# Side-chain replacements in a minibinder against archaeal adenylate kinase

The target is an adenylate kinase from Archaea.

Target sequence: MGPSCVLAVSGTPGTGKTHLCAELALHGWSVLSLADLARQHGCIGAMDEKDDAAPIDVHRLADAWSPPVEGRWLVDGHLAHLLDADGIVLLRCAPAQLEQRLLERGYAKGKVQANVEWEMLAGHWSELMEFEIERPLLELDAGSMTIAELVERISAWVEAGLSGPSTAEQAAAAIDWLAESSN

Starting minibinder: MSGRSLSKENILKALESNSYFIDKLREYISDLDEPIDIISNALSQSFKDRGLITDDDDLDQIREVVREYLEQ

Computed backbone of the complex, before any changes:
Amino acid sequence: MGPSCVLAVSGTPGTGKTHLCAELALHGWSVLSLADLARQHGCIGAMDEKDDAAPIDVHRLADAWSPPVEGRWLVDGHLAHLLDADGIVLLRCAPAQLEQRLLERGYAKGKVQANVEWEMLAGHWSELMEFEIERPLLELDAGSMTIAELVERISAWVEAGLSGPSTAEQAAAAIDWLAESSN
Amino acid sequence: MSGRSLSKENILKALESNSYFIDKLREYISDLDEPIDIISNALSQSFKDRGLITDDDDLDQIREVVREYLEQ
């Protein structure tokens, strides 16, 4: 068994977080659902039929939740990057591919567009900056990588002790969907 | 769940935390109505996910602050 570790697996809905977490579970990881954690701590609101999701008071949840101290754990959720974890896996997905995935899920058009636009604006990076989060982070383009490639990259990163540039240095090199300016 | 109030200061902090991408979007779209809509929709979804607003809330405040920010 490798060292104990808690990773937040985050990204816009449709980036493949749950599929990746299920695959990692075959490699010795236990999975915590952000929604389940929020429910257990009374930090979750009513399900909105239009959103197909419930809002999460992530500030209260981050204050109330104590991460596990032993074992290998993943927190699966689109706001998981705001919780107290040892490292963050941030999944990105090109806006056009994300749009297709969300439409296939049956999301309302407005919700599809809002989530795609949040990804286009690198919204999860904006949230990290807003909350002044400084934790080891691995940003991965999940739309261009196979599940096996994602698992391999995460496993190697964990075995290397979550090493890498600071969060601020990575923000400067973050995946920038607007870089081509023709979108 | 929606006990926290969304304020102009909260909206501005979110915009400033994303200023690089917002400024880039402004450079590529000359009609400000489109960037205002894009940014407002994205922020509204983020605030909704975090329980700061609901579907019942009037989103005009967010749009107004975004417009002010972009027109400076």
């Amino acid at each position: 068994m490798g060292p104990s570790c808690v990773l937040a697996v985050s990204g816009t809905p449709g980036t493949g977080k749950t599929h990746l977490c299920a695959e990692l579970a075959l490699h010795g990881w236990s999975v915590l659902s952000l929604a389940d954690l929020a429910r257990q701590h009374g930090c979750i609101g009513a399900m909105d039929e239009k959103d197909d999701a419930a809002p999460i008071d992530v500030h209260r949840l981050a204050d109330a939740w104590s991460p596990p101290v032993e074992g290998r754990w993943l927190v699966d959720g689109h706001l998981a990057h705001l919780l107290d974890a040892d490292g963050i896996v941030l999944l990105r997905c090109a806006p056009a591919q994300l749009e297709q995935r969300l439409l296939e899920r049956g999301y309302a058009k407005g919700k599809v567009q809002a989530n795609v636009e949040w990804e286009m604006l690198a919204g999860h990076w904006s949230e990290l900056m807003e909350f002044e989060i400084e934790r080891p982070l691995l940003e991965l383009d999940a739309g261009s990588m196979t599940i096996a490639e994602l698992v391999e990259r995460i496993s190697a990163w964990v075995e290397a002790g979550l090493s890498g540039p600071s969060t601020a240095e990575q923000a400067a090199a973050a995946i920038d969907w607007l870089a081509e300016s023709s979108n | 769940m929606s006990g926290r109030s969304l304020s102009k200061e909260n909206i501005l902090k979110a915009l400033e935390s994303n200023s690089y991408f917002i400024d880039k979007l402004r450079e590529y779209i000359s009609d400000l109505d489109e960037p205002i809509d894009i940014i407002s929709n994205a922020l509204s979804q983020s605030f909704k996910d975090r329980g700061l607003i609901t579907d019942d809330d009037d989103l005009d405040q967010i749009r107004e602050v975004v417009r002010e920010y972009l027109e400076q």

Every structure and binding outcome described here was computed, and none was measured.

## Step 1: Ala42 to Leu, Leu43 to Ala

Replacing the binder's Ala42 with Leu and Leu43 with Ala brought a large predicted loss, so the starting design remained the baseline. Both helix 2 residues had rested against target Trp118, and Ala42 also against target Glu117. The variant could not be placed reliably. Leucine may have crowded a tight spot, or alanine may have left the indole ring poorly covered.

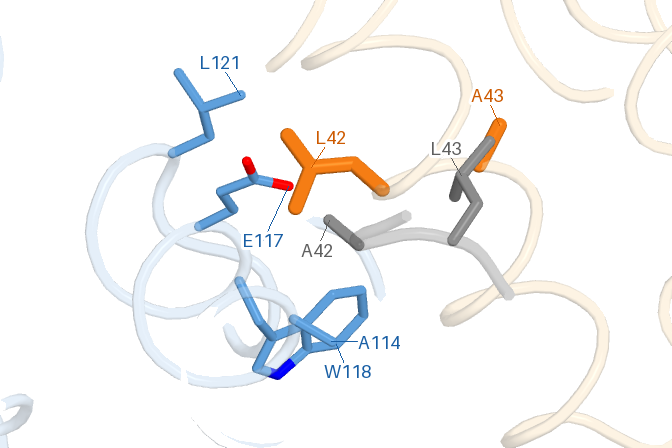
Ala42 to Leu and Leu43 to Ala near target Glu117 and Trp118, with old side chains gray, new ones orange and target residues blue. Throughout, dashed lines are the polar contacts of just the one model drawn; the text goes by what most predictions agree on, which may be fewer bonds.

## Step 2: Ser17 to Thr, Asn18 to Val

With Ser17 changed to Thr and Asn18 to Val, the binder was predicted to bind far worse, and both replacements were dropped. In helix 1, Ser17 had touched target Glu130, while Asn18 had met target Ser126 and hydrogen-bonded to the backbone of target Leu121. No dependable pose emerged. Valine cannot form that bond, and both new residues are β-branched, which tends to disfavor a helix.

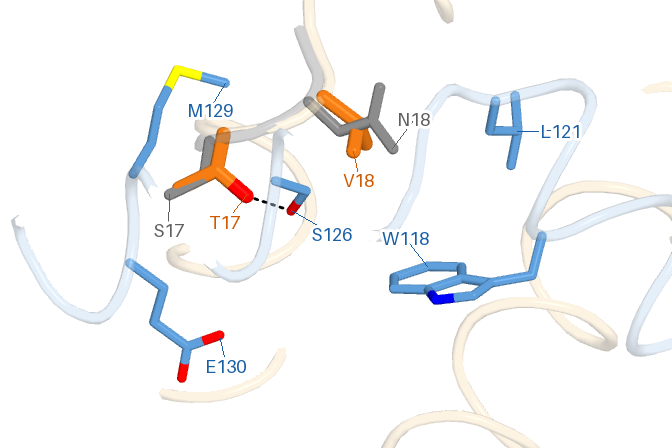
Ser17 to Thr and Asn18 to Val near target Leu121, Ser126 and Glu130.

## Step 3: Lys48 to Tyr

Lys48 to Tyr gave a predicted gain and became the baseline. The helix 2 lysine had only grazed target Asp51 and Pro55. Tyrosine settled against Pro55, and binder Gln45 picked up target Asn115. Aromatic faces pair well with proline rings, which probably explains the benefit.

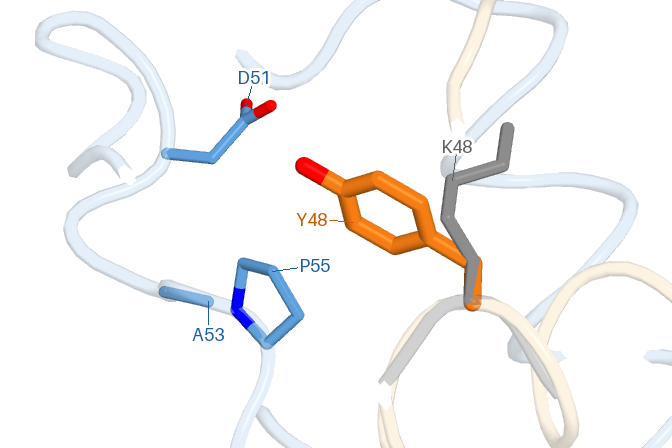
Lys48 to Tyr beside target Asp51, Ala53 and Pro55.

## Step 4: Lys13 to Tyr, Asp49 to Glu

A large predicted loss followed Lys13 to Tyr with Asp49 to Glu, and the baseline stood. In helix 1, Tyr13 still leaned on target Glu130 and added a hydrogen bond to target Glu132. In helix 2, Glu49 preserved the backbone bond to target Ile56 and the contact with target His78. Binder Gln45 lost target Asn115. These small shifts hardly explain the loss, though removing a positive charge beside glutamates may have contributed.

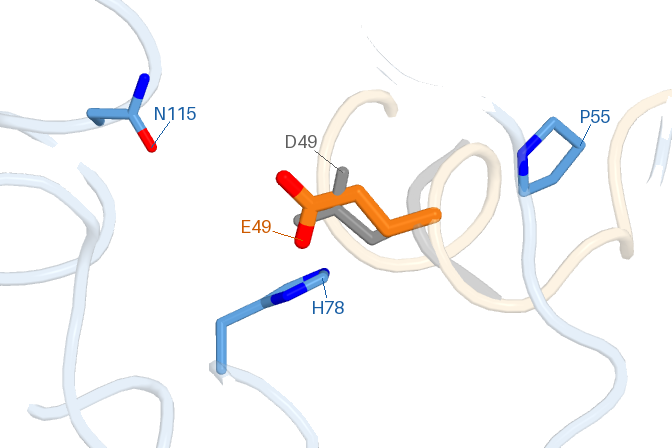
Asp49 to Glu with target Pro55, His78 and Asn115.

## Step 5: Ile39 to Val

The binder carrying Ile39 to Val was predicted to bind better and took over as the baseline. Either side chain at this helix 2 position merely brushed target Leu121, so the contacts do not explain the gain.

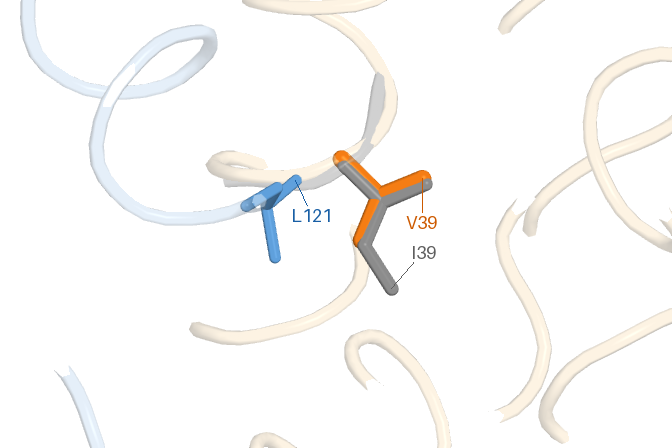
Ile39 to Val near target Leu121.

## Step 6: Gly3 to Asn, Leu25 to Asp

Gly3 to Asn and Leu25 to Asp together produced a large predicted loss and were discarded. Binder position 3, in a loop, had no lasting target contact either way. In helix 1, Asp25 still touched target Leu178, as leucine had, but brought a negative charge close to target Asp176. Binder Lys24 lost Leu178, while binder Tyr20 reached target Ala171 and Ala172, and binder Phe21 reached target Trp125. Repulsion may have shifted the helix.

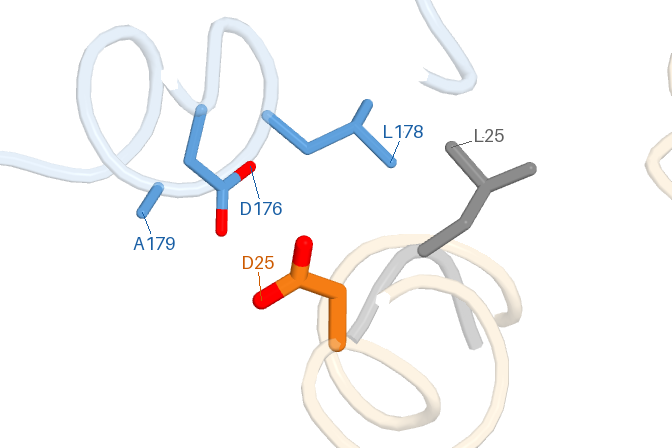
Leu25 to Asp near target Asp176 and Leu178, with the old binder laid onto the new pose.

## Step 7: Phe21 to Leu

Phe21 to Leu was predicted to bind far worse than this baseline and was not kept. The ring, on helix 1, had lain against target Leu121, Ala122 and Asp176. The variant had no trustworthy pose, leaving the cause uncertain. With the rest of the interface as it then stood, the smaller side chain may have given too little support.

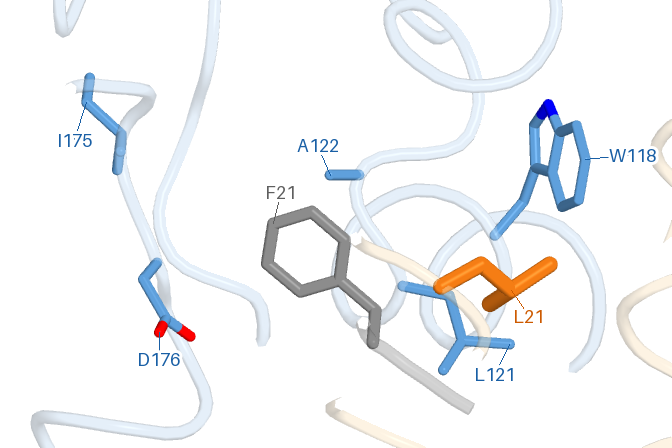
Phe21 to Leu near target Leu121, Ala122 and Asp176, with the variant laid onto the earlier design's pose.

## Step 8: Tyr28 to Glu, Arg50 to Leu

Changing Tyr28 to Glu and Arg50 to Leu led to a large predicted loss, leaving the baseline in place. Tyr28, in helix 1, had touched target Ser181. Arg50, in helix 2, had lain along target Val58, Leu79 and Phe131 and formed a salt bridge with target Glu130. The variant's placement was unresolved. Leucine lacks arginine's reach, and both replacements made the binder more negative against an acidic surface.

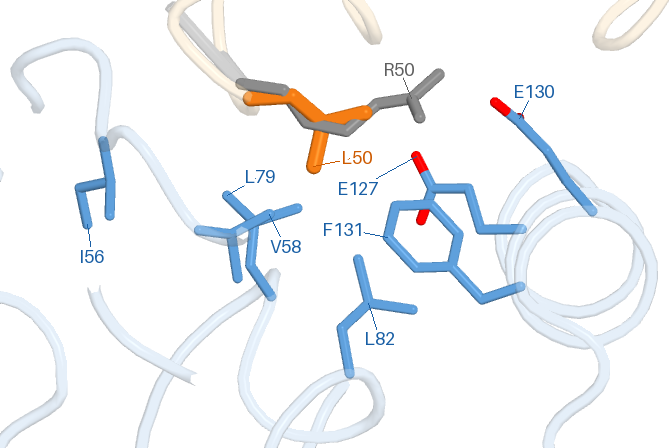
Arg50 to Leu near target Val58, Leu79, Glu130 and Phe131, with the variant laid onto the earlier design's pose.

## Step 9: Lys13 to Arg, Leu43 to His

Lys13 to Arg with Leu43 to His yielded a predicted gain, and both entered the baseline. Arg13 stayed against target Glu130, without lysine's hydrogen bond to its backbone, and His43 took over leucine's contact with target Trp118. Binder Asn18 lost its bond to target Leu121, and binder Arg50 its salt bridge to Glu130. An imidazole may suit the neighboring indole, but the contacts offer no clear explanation, and neither replacement was tested alone.

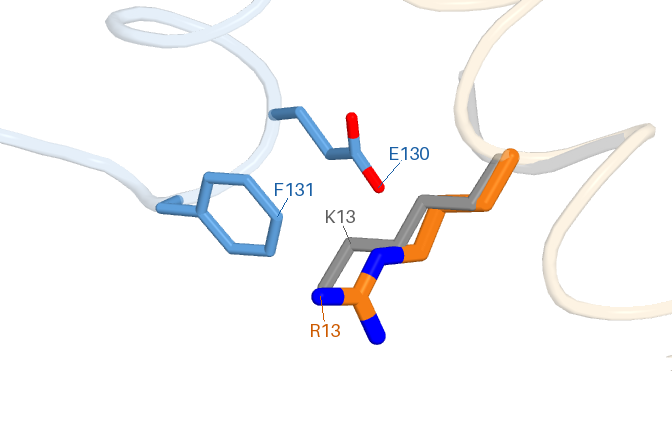
Lys13 to Arg beside target Glu130 and Phe131.

## Step 10: Met1 to Phe

Met1 to Phe left predicted binding essentially unchanged and was not adopted. In this baseline, the binder's terminal methionine had no steady partner. Phenylalanine touched target Asp57, but a ring on a flexible end, meeting a charged residue, probably offered little.

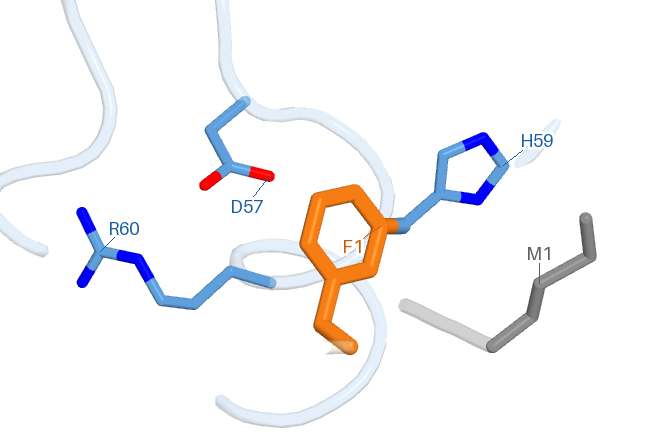
Met1 to Phe near target Asp57, His59 and Arg60, with the old binder laid onto the new pose.

## Step 11: Leu25 to Phe, Tyr48 to Gln

The pairing of Leu25 to Phe and Tyr48 to Gln was predicted to bind worse, so the baseline held. Phe25 added target Met120 and Leu121 to the existing Leu178 contact, but binder Ile38 lost Met120. Binder Asn18 gained a hydrogen bond to target Ser126. Gln48 scarcely reached target Pro55, and giving up the ring there plausibly contributed, given step 3.

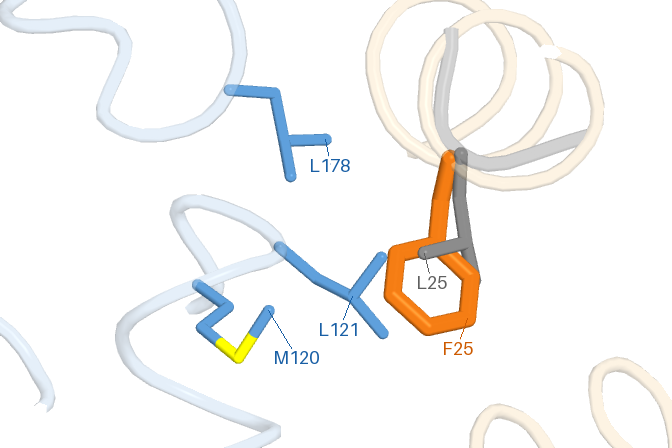
Leu25 to Phe among target Met120, Leu121 and Leu178.

## Step 12: Tyr28 to Lys, Asn41 to Arg

A predicted gain came from Tyr28 to Lys with Asn41 to Arg, making this the baseline. Tyr28 had by then no steady target contact, whereas Lys28 lay against target Leu178 and formed a salt bridge with target Glu180. In helix 2, Asn41 had only skimmed target Gln113, Ala114 and Glu117. Arg41 rested on Gln113 and paired with Glu117. Long, positive side chains appeared to suit these acidic patches, though their separate contributions are unknown.

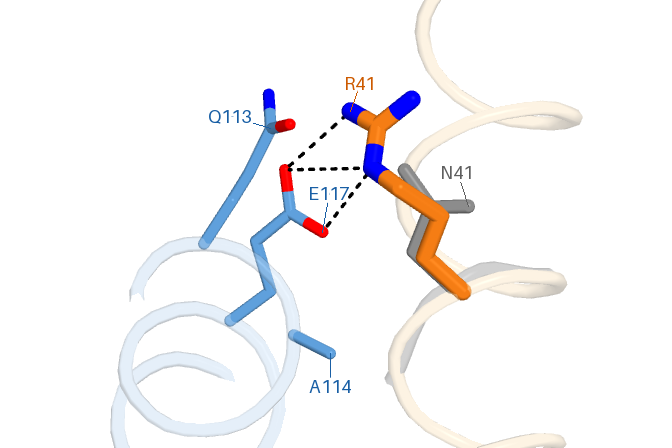
Asn41 to Arg beside target Gln113, Ala114 and Glu117.

## Step 13: Lys24 to Phe, Arg41 to Glu

Lys24 to Phe combined with Arg41 to Glu caused a large predicted loss, and neither was retained. Lys24, in helix 1, had touched target Leu178 and formed a salt bridge with target Asp176, while Arg41 had paired with target Glu117. No convincing pose was found. Neither new residue could sustain those bridges, and Glu41 would probably repel Glu117.

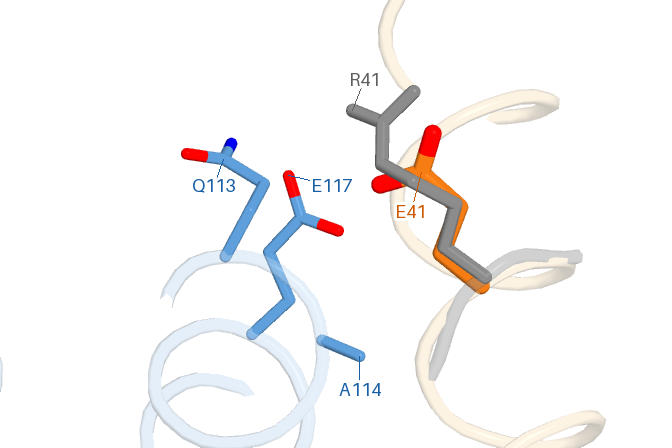
Arg41 to Glu near target Gln113, Ala114 and Glu117.

## Step 14: Met1 to Phe, Phe21 to Leu

Predicted binding stayed about level with Met1 to Phe and Phe21 to Leu, so the baseline was kept. Unlike the unattached methionine, Phe1 spread over target residues Cys43 to Gly45 and Pro55 to Asp57. Leu21 held target Leu121 and Ala122 and exchanged target Asp176 for Leu178. Binder Arg50 gained a salt bridge with target Glu127, while binder Lys24 packed less against Asp176. The broader terminal contact brought no evident net benefit.

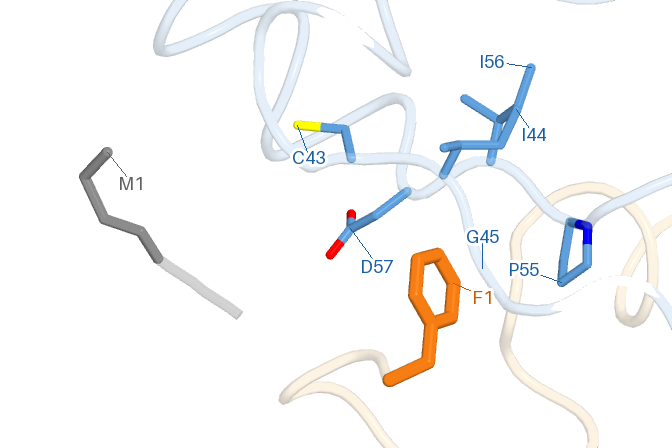
Met1 to Phe near target Cys43, Ile44, Pro55 and Asp57, with the old binder laid onto the new pose.

## Step 15: Leu25 to Phe, Arg50 to Leu

Leu25 to Phe with Arg50 to Leu gave a predicted loss and was set aside. Phe25 added target Met120 to leucine's contacts with Leu121 and Leu178. Leu50 retained only target Leu79, giving up target Val58, Phe131 and a hydrogen bond to target His59. The shorter reach is a likely cause, although Phe25 also appeared in the predicted loss of step 11.

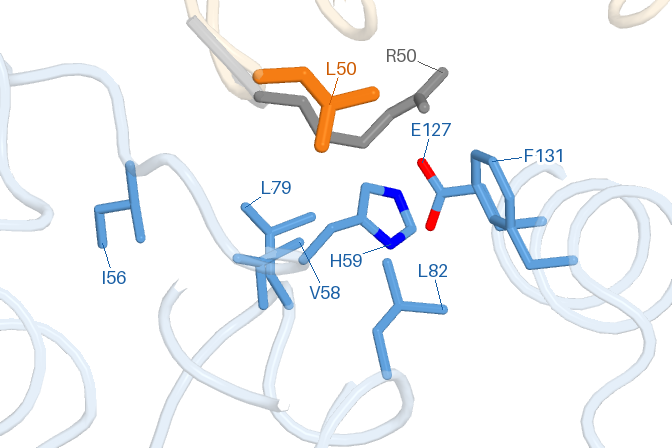
Arg50 to Leu among target Val58, His59, Leu79 and Phe131.

## Step 16: Phe21 to Leu

On its own, Phe21 to Leu made little predicted difference, and the baseline kept phenylalanine. The contacts around binder Leu21, Lys24 and Arg50 shifted as in step 14, so Phe1 had not been needed to compensate. The contrast with step 7 suggests that the replacements adopted in between had made the interface less dependent on this ring.

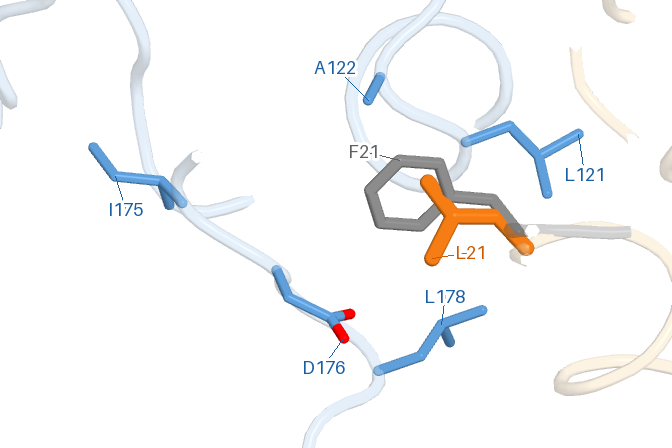
Phe21 to Leu among target Leu121, Ala122, Asp176 and Leu178.

## The resulting design

The best design was the baseline from step 12, carrying Lys13 to Arg, Tyr28 to Lys, Ile39 to Val, Asn41 to Arg, Leu43 to His and Lys48 to Tyr. It was predicted to bind far better than the starting design, with a confidently modelled interface.

Final sequence: MSGRSLSKENILRALESNSYFIDKLREKISDLDEPIDIVSRAHSQSFYDRGLITDDDDLDQIREVVREYLEQ

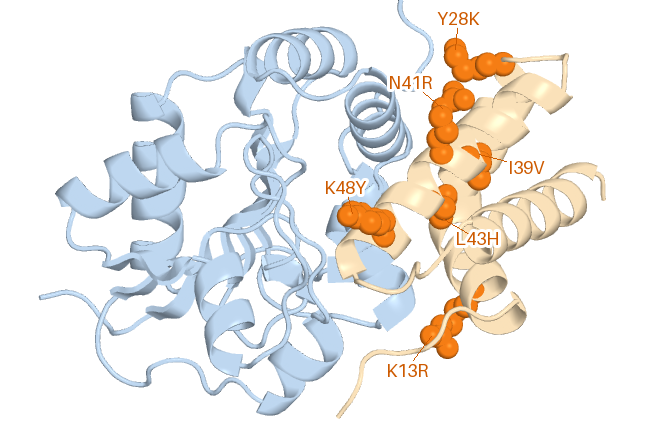
The final complex, with the target pale blue, the binder pale orange and side chains that differ from the start as orange spheres.

## What this target wants from a binder

The predictions favored long, positive side chains facing the target's acids: binder Arg13 at Glu130, Lys24 at Asp176, Lys28 at Glu180 and Arg41 at Glu117. Binder Arg50 appeared to offer reach as well as charge, spanning target Val58, His59, Leu79 and Phe131.

They also favored an aromatic ring at binder position 48 against target Pro55, and nonpolar residues at 21 and 25 against target Leu121 and its surroundings. Leucine could serve at 21 only in the later baseline. Binder Ala42, His43 and Ser46 covered target Trp118, while binder Asn18 and Asp49 bonded to the target's backbone. Valine was preferred to isoleucine at 39, for unclear reasons.

The predictions argued against adding acids at binder positions 25, 28 or 41, shortening Arg50, or making the replacements tried at 17, 18 and 42. Those cautions rest on paired replacements, so individual blame remains uncertain. Extra contact alone was not enough, as phenylalanine at 1 or 25 touched more of the target without any predicted gain.